User: What is this target, and where does the nanobody sit on it?

Target: MQLKVASHSAPKALAGAVSGLLRETPQVELQAVGPQAVNQAVKALAIARGYLEGDGIDLIVQPAFAPAQQGGVQMLLLVTAIRRL

Starting nanobody: QVQLQESGGGLVQAGGSLRLSCAASGRTSSIAQMGWFRQAPGKEREFVATIFASVDITYYTDSVKGRFTISRDNAKNTVYLQMNSLKPDDTAVYYCAATETYTVDYSDPDVWDYWGQGTQVTVSS

Predicted complex (target, then binder):
Amino acid sequence: MQLKVASHSAPKALAGAVSGLLRETPQVELQAVGPQAVNQAVKALAIARGYLEGDGIDLIVQPAFAPAQQGGVQMLLLVTAIRRL
Amino acid sequence: QVQLQESGGGLVQAGGSLRLSCAASGRTSSIAQMGWFRQAPGKEREFVATIFASVDITYYTDSVKGRFTISRDNAKNTVYLQMNSLKPDDTAVYYCAATETYTVDYSDPDVWDYWGQGTQVTVSS
């Protein structure tokens, strides 16, 4: 599952989407182009940890570079749910 | 490669209800998210509601919260907009839209990959 992150994406809205997706799937991939979009993605991941705490879910993030669709480079953030039992 | 067809528009009295449908065809497995926009005469197209294909995450514009409900039937590749307590200000052409990547920037029409032709909704006083 892939979630696009824009430079103007609200971190709280992104966190809600990440949290909702991770309750149903083990992984979500955030796609961010440019430094401001990456900033919004990282802020959203920090907020999502708080949203998921009551579910017994934490997350890890594996960043990678990839070709962007319009040319240049994008950041992929592979987010994996870690369940605490 | 995805086609969207709206239906269910029409003329309704203020306070009444309508249900819009949007049937997707073609490469429907690539759809991550669907939504509804509307455009009144002389106004820009505005976001109404959206739903994620794989999870029950929904968003609404403020003016329709509590009156409109978006839902989906994945077996039919169809999204619905149940419109209750309709007002004359809800009069518009309603457009279905779809995108292949999840987004929270749903109010921007440019994030949507596919559009339907629109269905007219007219709410009389």

Reply: It is stage V sporulation protein S from Deinococcus, possibly a single domain of it. The site spans the target's N-terminal stretch from Met1 to Ser9, a helix face from Ala13 to Glu24, and Gln31 on a strand. The nanobody approaches with its CDR2 and CDR3 loops. Numbering runs sequentially along each chain, without an antibody scheme. All structures and outcomes here are computed rather than measured, so real binding may differ.

User: In the first trial, could Asp105Ser give the binder a tighter hold on the target?

Reply: No, the predicted hold is far looser. Asp105 in CDR3 rests against the target's Ser9 and hydrogen-bonds to it, while the serine variant cannot be placed with confidence. Serine is shorter and uncharged, so it probably cannot replace that carboxylate. The starting sequence remains the working design.

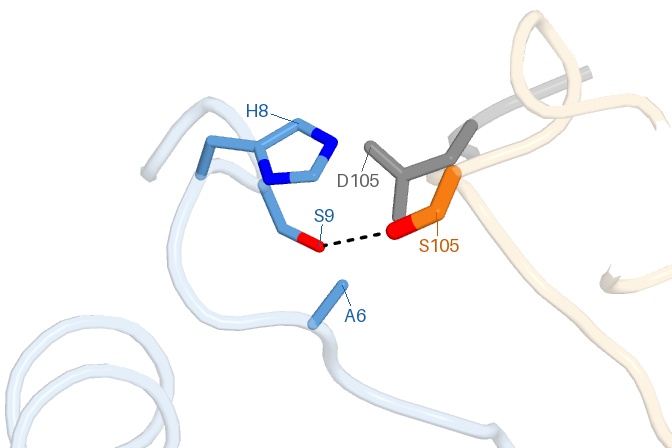
Asp105Ser beside the target's Ala6, His8 and Ser9, with the old side chain gray, the new one orange and target residues blue. Here and below, any dashes link polar atoms that lie close in one sampled model; some don't hold up in repeat predictions, and the text doesn't count them.

User: Should I worry that Tyr106Pro might wreck binding?

Reply: No, it is predicted to enhance binding. Neither residue at this CDR3 position makes lasting contact with the target, so contacts don't explain the gain. Proline restricts the backbone and may steady the loop beside Asp105. Pro106 joins the working design.

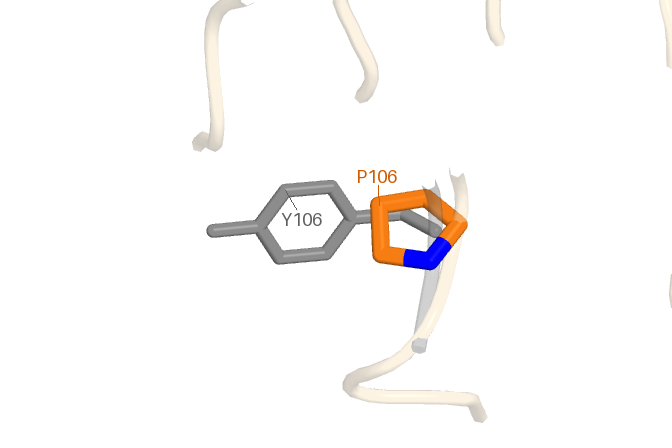
Tyr106Pro, with no target residue near enough to draw.

User: Is it correct that Ser54Thr/Thr101Asn outperforms the working design?

Reply: No, predicted performance is on par. In CDR2, Ser54 grazes the target's Met1, Leu21 and Glu24, and threonine grazes only the latter two. In CDR3, Thr101 lies against the target's Gln2, Leu3 and Lys4, and asparagine gives up Leu3. These modest polar swaps seem tolerated together, but neither is kept.

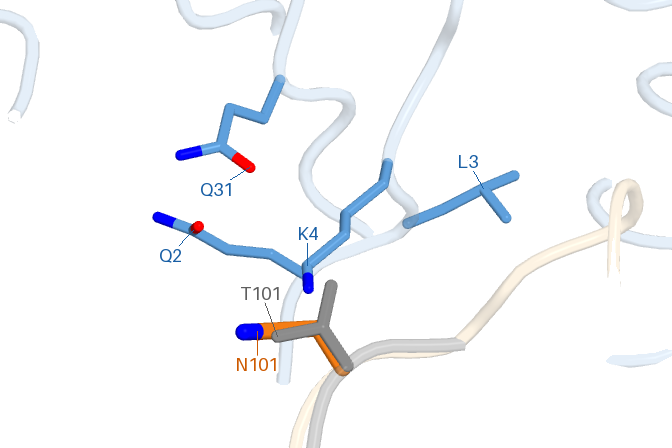
Thr101Asn with the target's Gln2, Leu3, Lys4 and Gln31.

User: Does Thr99Ala/Pro106Phe/Pro109Leu hurt or help?

Reply: It hurts predicted binding. None of these CDR3 positions touches the target consistently, before or after, although the binder's Ile57 gains contact with the target's Gly20. Losing two prolines might loosen the loop, but no single substitution can be blamed. The working design stands.

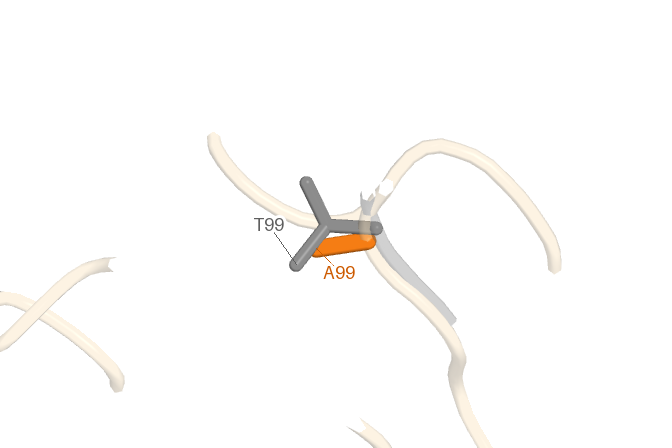
Thr99Ala, with no target residue within drawing range.

User: Is Tyr59Leu/Tyr102Asp/Thr103Ser a poorer binder than the working design?

Reply: Yes, a far poorer one in the prediction, with no dependable placement, so it is dropped. The binder's Tyr59 only brushes the target's Ala13 and Ala17, and Thr103 brushes Leu3. Tyr102, however, packs against the target's Met1, Gln2, Leu3 and Leu21, and its backbone hydrogen-bonds to those of Gln2 and Lys4. Putting a charge on that largely greasy patch is the likeliest cause, though this trial doesn't isolate it.

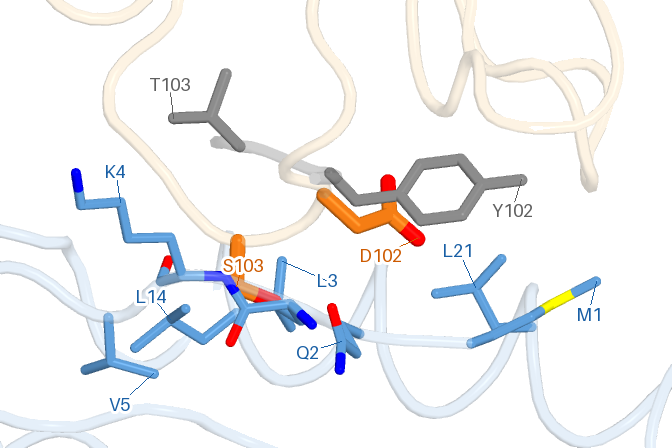
Tyr102Asp and Thr103Ser laid onto the earlier design's pose, near the target's Met1 to Val5, Leu14 and Leu21.

User: What's the binding outcome of Ser54Lys/Thr99Pro/Pro109Leu?

Reply: A large predicted reduction, with no reliable complex. Ser54 has only glancing target contacts beforehand, and Thr99 and Pro109 have no stable ones. Proline at the base of CDR3 could distort the loop's backbone, but that is an inference from a combined change. Nothing carries forward.

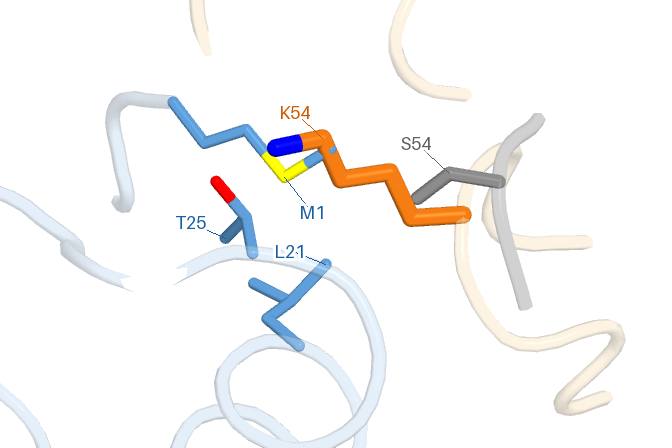
Ser54Lys laid onto the earlier design's pose, near the target's Met1, Leu21 and Thr25.

User: Could Ala53Ser/Thr58Ile/Thr101Ile tighten the hold?

Reply: Yes, a tighter hold is predicted. CDR2 positions 53 and 58 make no regular target contact either way. Ile101 covers the same target residues as threonine: Gln2, Leu3 and Lys4. Its larger nonpolar side chain may fit that strand better, though the credit belongs to the set. All three enter the working design.

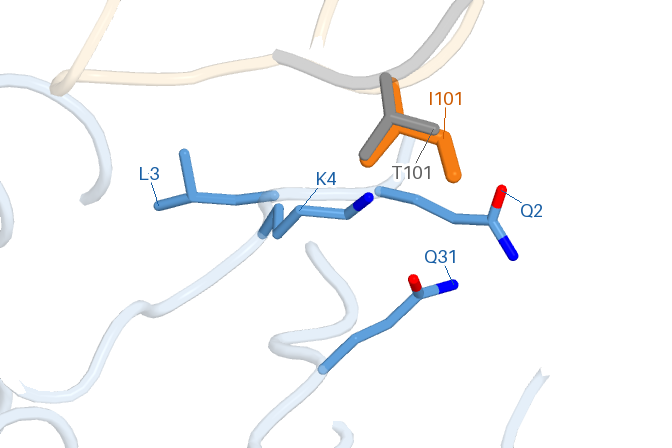
Thr101Ile against the target's Gln2, Leu3, Lys4 and Gln31.

User: Should I be concerned about Phe52Thr?

Reply: Yes, binding is predicted to worsen sharply. Phe52 in CDR2 lies on Ala17 and Leu21 of the target's helix, and with threonine no convincing pose emerges. A small polar side chain probably cannot cover that hydrophobic surface as the ring does. Phe52 stays.

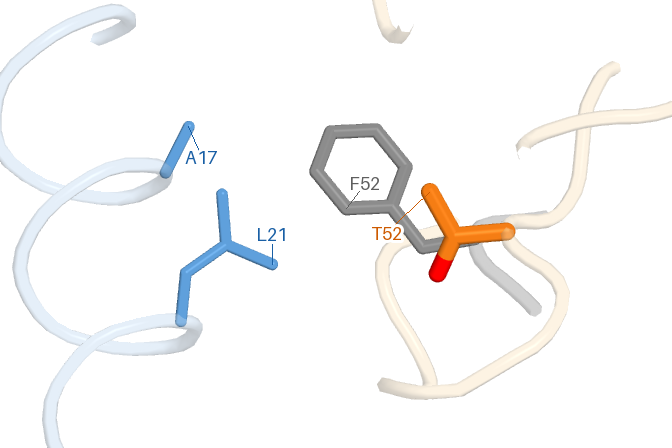
Phe52Thr facing the target's Ala17 and Leu21.

User: Is it correct that Ser54Lys/Thr99Gln/Ile101Thr beats the working design?

Reply: No, it is predicted to underperform by a wide margin. Lys54 settles against the target's Met1, Gln99 hydrogen-bonds to the target's Lys4, and the binder's Val111 adds a backbone hydrogen bond to Lys4. Thr101 keeps isoleucine's partners. These contacts don't account for the drop, and they show that extra hydrogen bonds need not improve a design. The set is discarded.

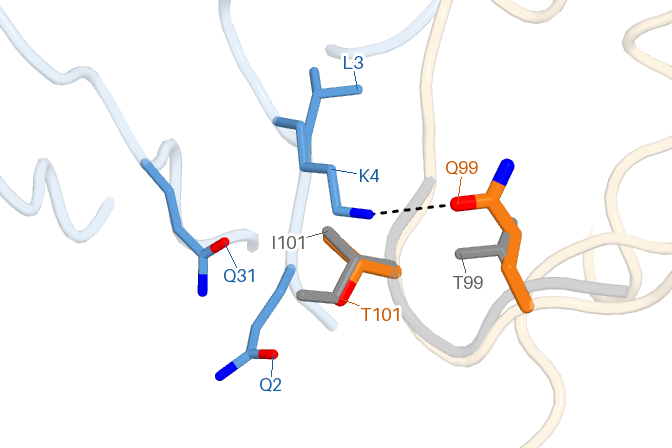
Ile101Thr and Thr99Gln near the target's Gln2, Leu3, Lys4 and Gln31.

User: Does Tyr102Ser hurt or help?

Reply: It hurts, according to the prediction. Serine keeps the backbone hydrogen bonds to the target's Gln2 and Lys4 but loses the ring's packing on Met1, Gln2, Leu3 and Leu21. The binder's Val55 gains the target's Leu21, while Phe52 loses Ala17. Backbone pairing apparently cannot make up for the missing ring, so Tyr102 stays.

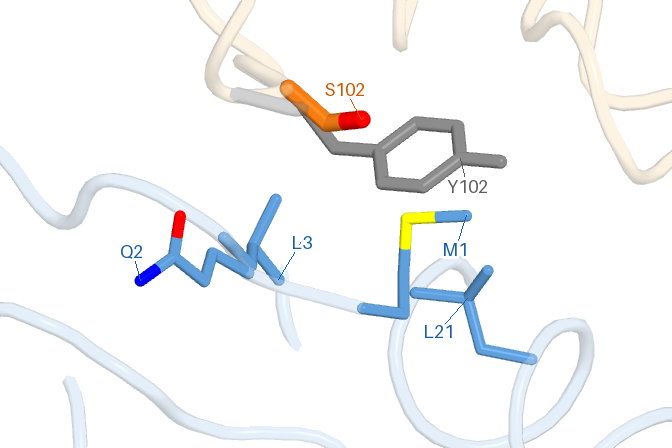
Tyr102Ser with the target's Met1, Gln2, Leu3 and Leu21.

User: Is Tyr102Lys a poorer binder than the working design?

Reply: Yes, it is predicted to be much poorer, with no trustworthy pose, and it is not kept. Lysine is long, but it trades a flat ring for a flexible, charged chain beside the target's Met1, Leu3 and Leu21. Taken with the serine and aspartate variants, this suggests that the patch favors nonpolar bulk and tolerates charge especially badly.

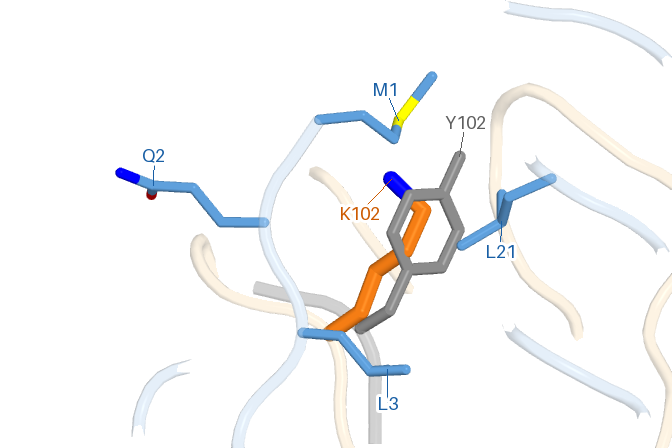
Tyr102Lys with the target's Met1, Gln2, Leu3 and Leu21.

User: What's the binding outcome of Ser54Lys/Ile58Arg/Glu100Lys?

Reply: No meaningful predicted shift. Lys54 packs against the target's Met1, which serine only skims, and the binder's Val55 gains the target's Gly20 and Leu21. Positions 58 and 100 still have no settled contact, which may be why they accept positive charge. The working design is unchanged.

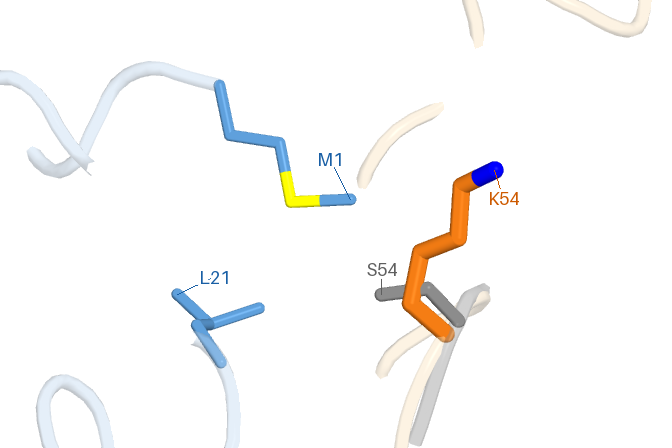
Ser54Lys near the target's Met1 and Leu21.

User: Could Ser54Lys/Pro109Leu give a tighter hold?

Reply: Yes, the modelled hold is tighter, and both substitutions are adopted. Lys54 again meets the target's Met1, plausibly through its hydrocarbon stem, while position 109 remains without a steady partner. The binder's Val55, Ile101 and Asp105 gain the target's Leu21, Gln31 and His8, respectively, suggesting a snugger overall fit. Neither substitution is tested alone. The same pair fares badly alongside Thr99Pro, which points to that proline, although the background sequence also differs.

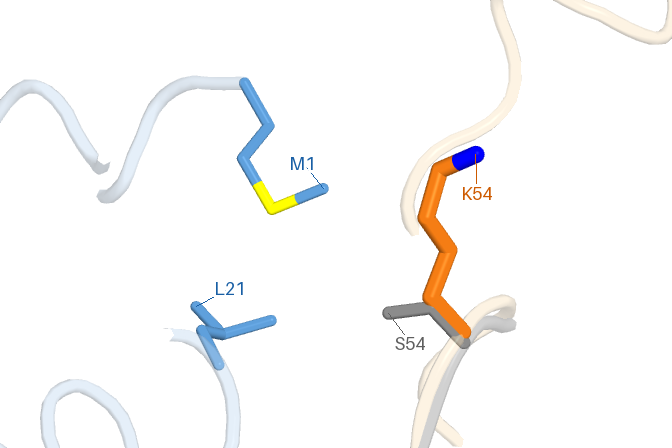
Ser54Lys beside the target's Met1 and Leu21.

User: Is there reason to worry about Lys54Arg/Ile57Gln?

Reply: Yes, binding is expected to worsen. Arginine keeps lysine's contact with the target's Met1. Ile57 in CDR2 skims the target's Gly16, Ala17 and Gly20, but glutamine misses Gly20, and the binder's Phe52 loses the target's Leu21. A polar amide may suit this nonpolar helix face less well, though arginine could contribute. Neither is kept.

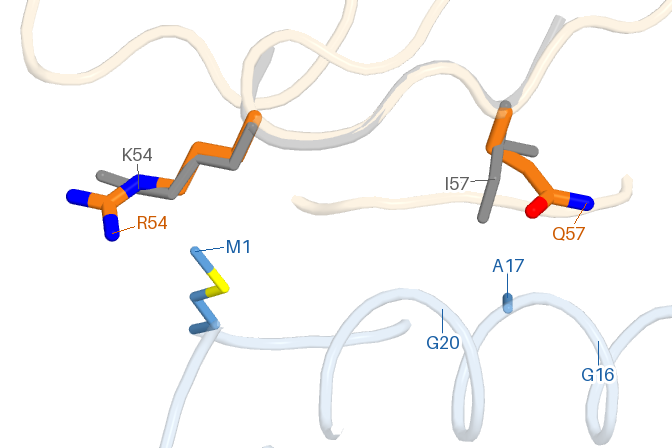
Lys54Arg and Ile57Gln with the target's Met1, Gly16, Ala17 and Gly20.

User: Is it correct that Asp105Tyr outperforms the working design?

Reply: No, it falls far behind in the prediction and has no credible placement. Asp105 now packs against the target's His8 and Ser9 while hydrogen-bonding to Ser9. Since both a smaller and a larger hydroxyl-bearing residue fare badly, this loop probably favors aspartate's particular reach and charge. Asp105 stays.

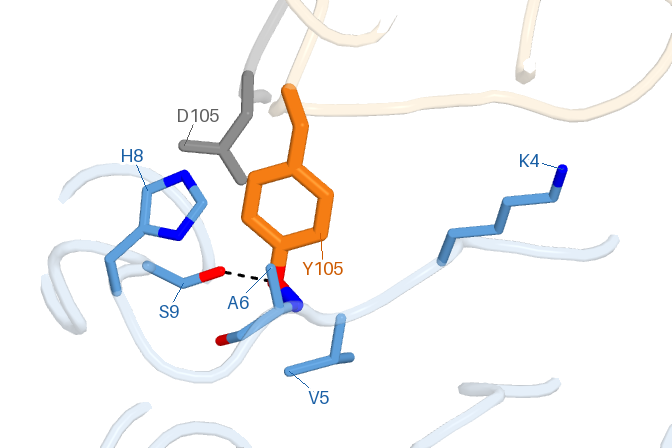
Asp105Tyr near the target's Lys4, Val5, Ala6, His8 and Ser9.

User: Does Ile101Glu/Val104Asp/Asp105Ser hurt or help?

Reply: It hurts predicted binding severely and leaves the pose uncertain, so it is rejected. The substitutions put charges where the binder's Ile101 covers the target's Gln2, Leu3, Lys4 and Gln31, and where Val104 sits against the target's Ala13 and Leu14. Both could be costly, but Asp105Ser is already very damaging alone, so their share is unknown.

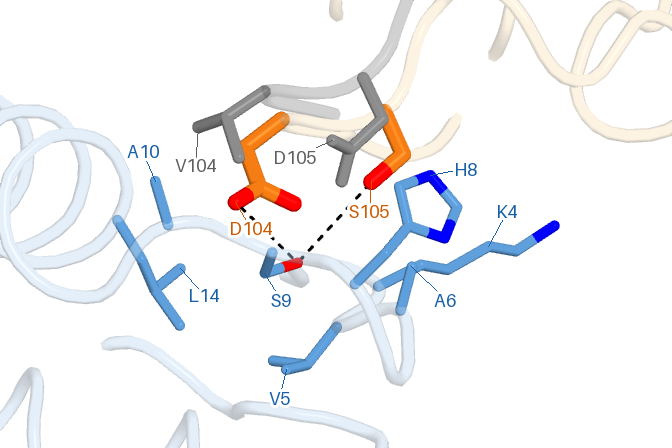
Val104Asp and Asp105Ser near the target's Ala6, His8, Ser9 and Leu14.

User: Is Lys54Arg/Val104Tyr a poorer binder than the working design?

Reply: Yes, far poorer as modelled, with no well-defined complex, and it is not adopted. Beforehand, Lys54 touches the target's Met1, and Val104 fits against Ala13 and Leu14. Arg54 retains a pose when paired with Ile57Gln, so crowding by tyrosine is the likelier explanation.

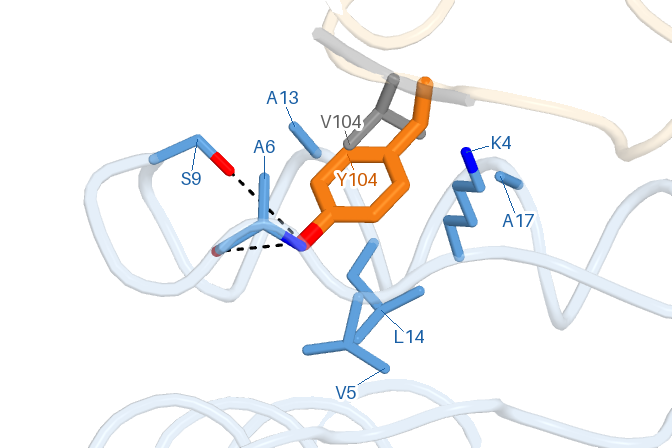
Val104Tyr among the target's Ala6, Ser9, Ala13, Leu14 and Ala17.

User: Which design is best overall?

Reply: The one carrying Ala53Ser/Ser54Lys/Thr58Ile/Thr101Ile/Tyr106Pro/Pro109Leu. It is predicted to bind far better than the start, with a confidently modelled interface.

Its sequence is: QVQLQESGGGLVQAGGSLRLSCAASGRTSSIAQMGWFRQAPGKEREFVATIFSKVDIIYYTDSVKGRFTISRDNAKNTVYLQMNSLKPDDTAVYYCAATEIYTVDPSDLDVWDYWGQGTQVTVSS

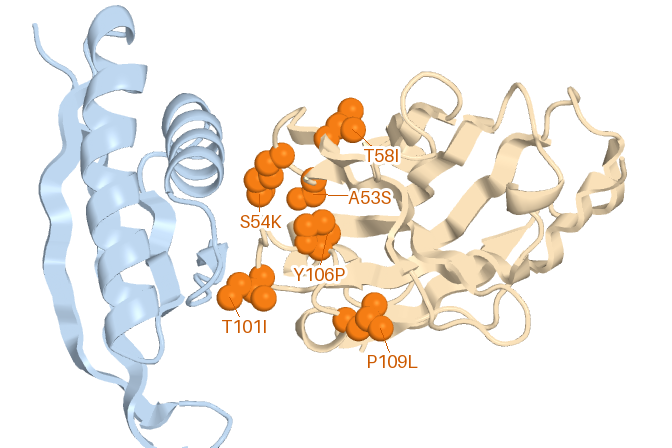
The final complex, with the target pale blue, the binder pale orange and side chains that differ from the start as orange spheres.

User: What does this target want from a binder?

Reply: The predictions favor an aromatic ring at binder position 52 over the target's Ala17 and Leu21, tyrosine at 102 over Met1, Leu3 and Leu21 with its backbone paired to the target's strand, and aspartate at 105 hydrogen-bonding to Ser9. Single substitutions support each of these, as well as proline at 106, away from the contact surface.

Less directly, they favor a compact hydrophobic residue at 104 against the target's Ala13 and Leu14, isoleucine at 101 along the strand, and lysine at 54 against Met1. In the final model, the binder's Val55 also packs on the target's Leu21 and Glu24, Asp108 hydrogen-bonds to His8, and Val111 touches Lys4, though none is tested by substitution.

The predictions argue against small polar replacements at 52 or 102, charge at 102, and trading away Asp105. With less certainty, since these changes only occur in combination, they also disfavor bulk or charge at 104, a polar residue at 57, and replacing Thr99.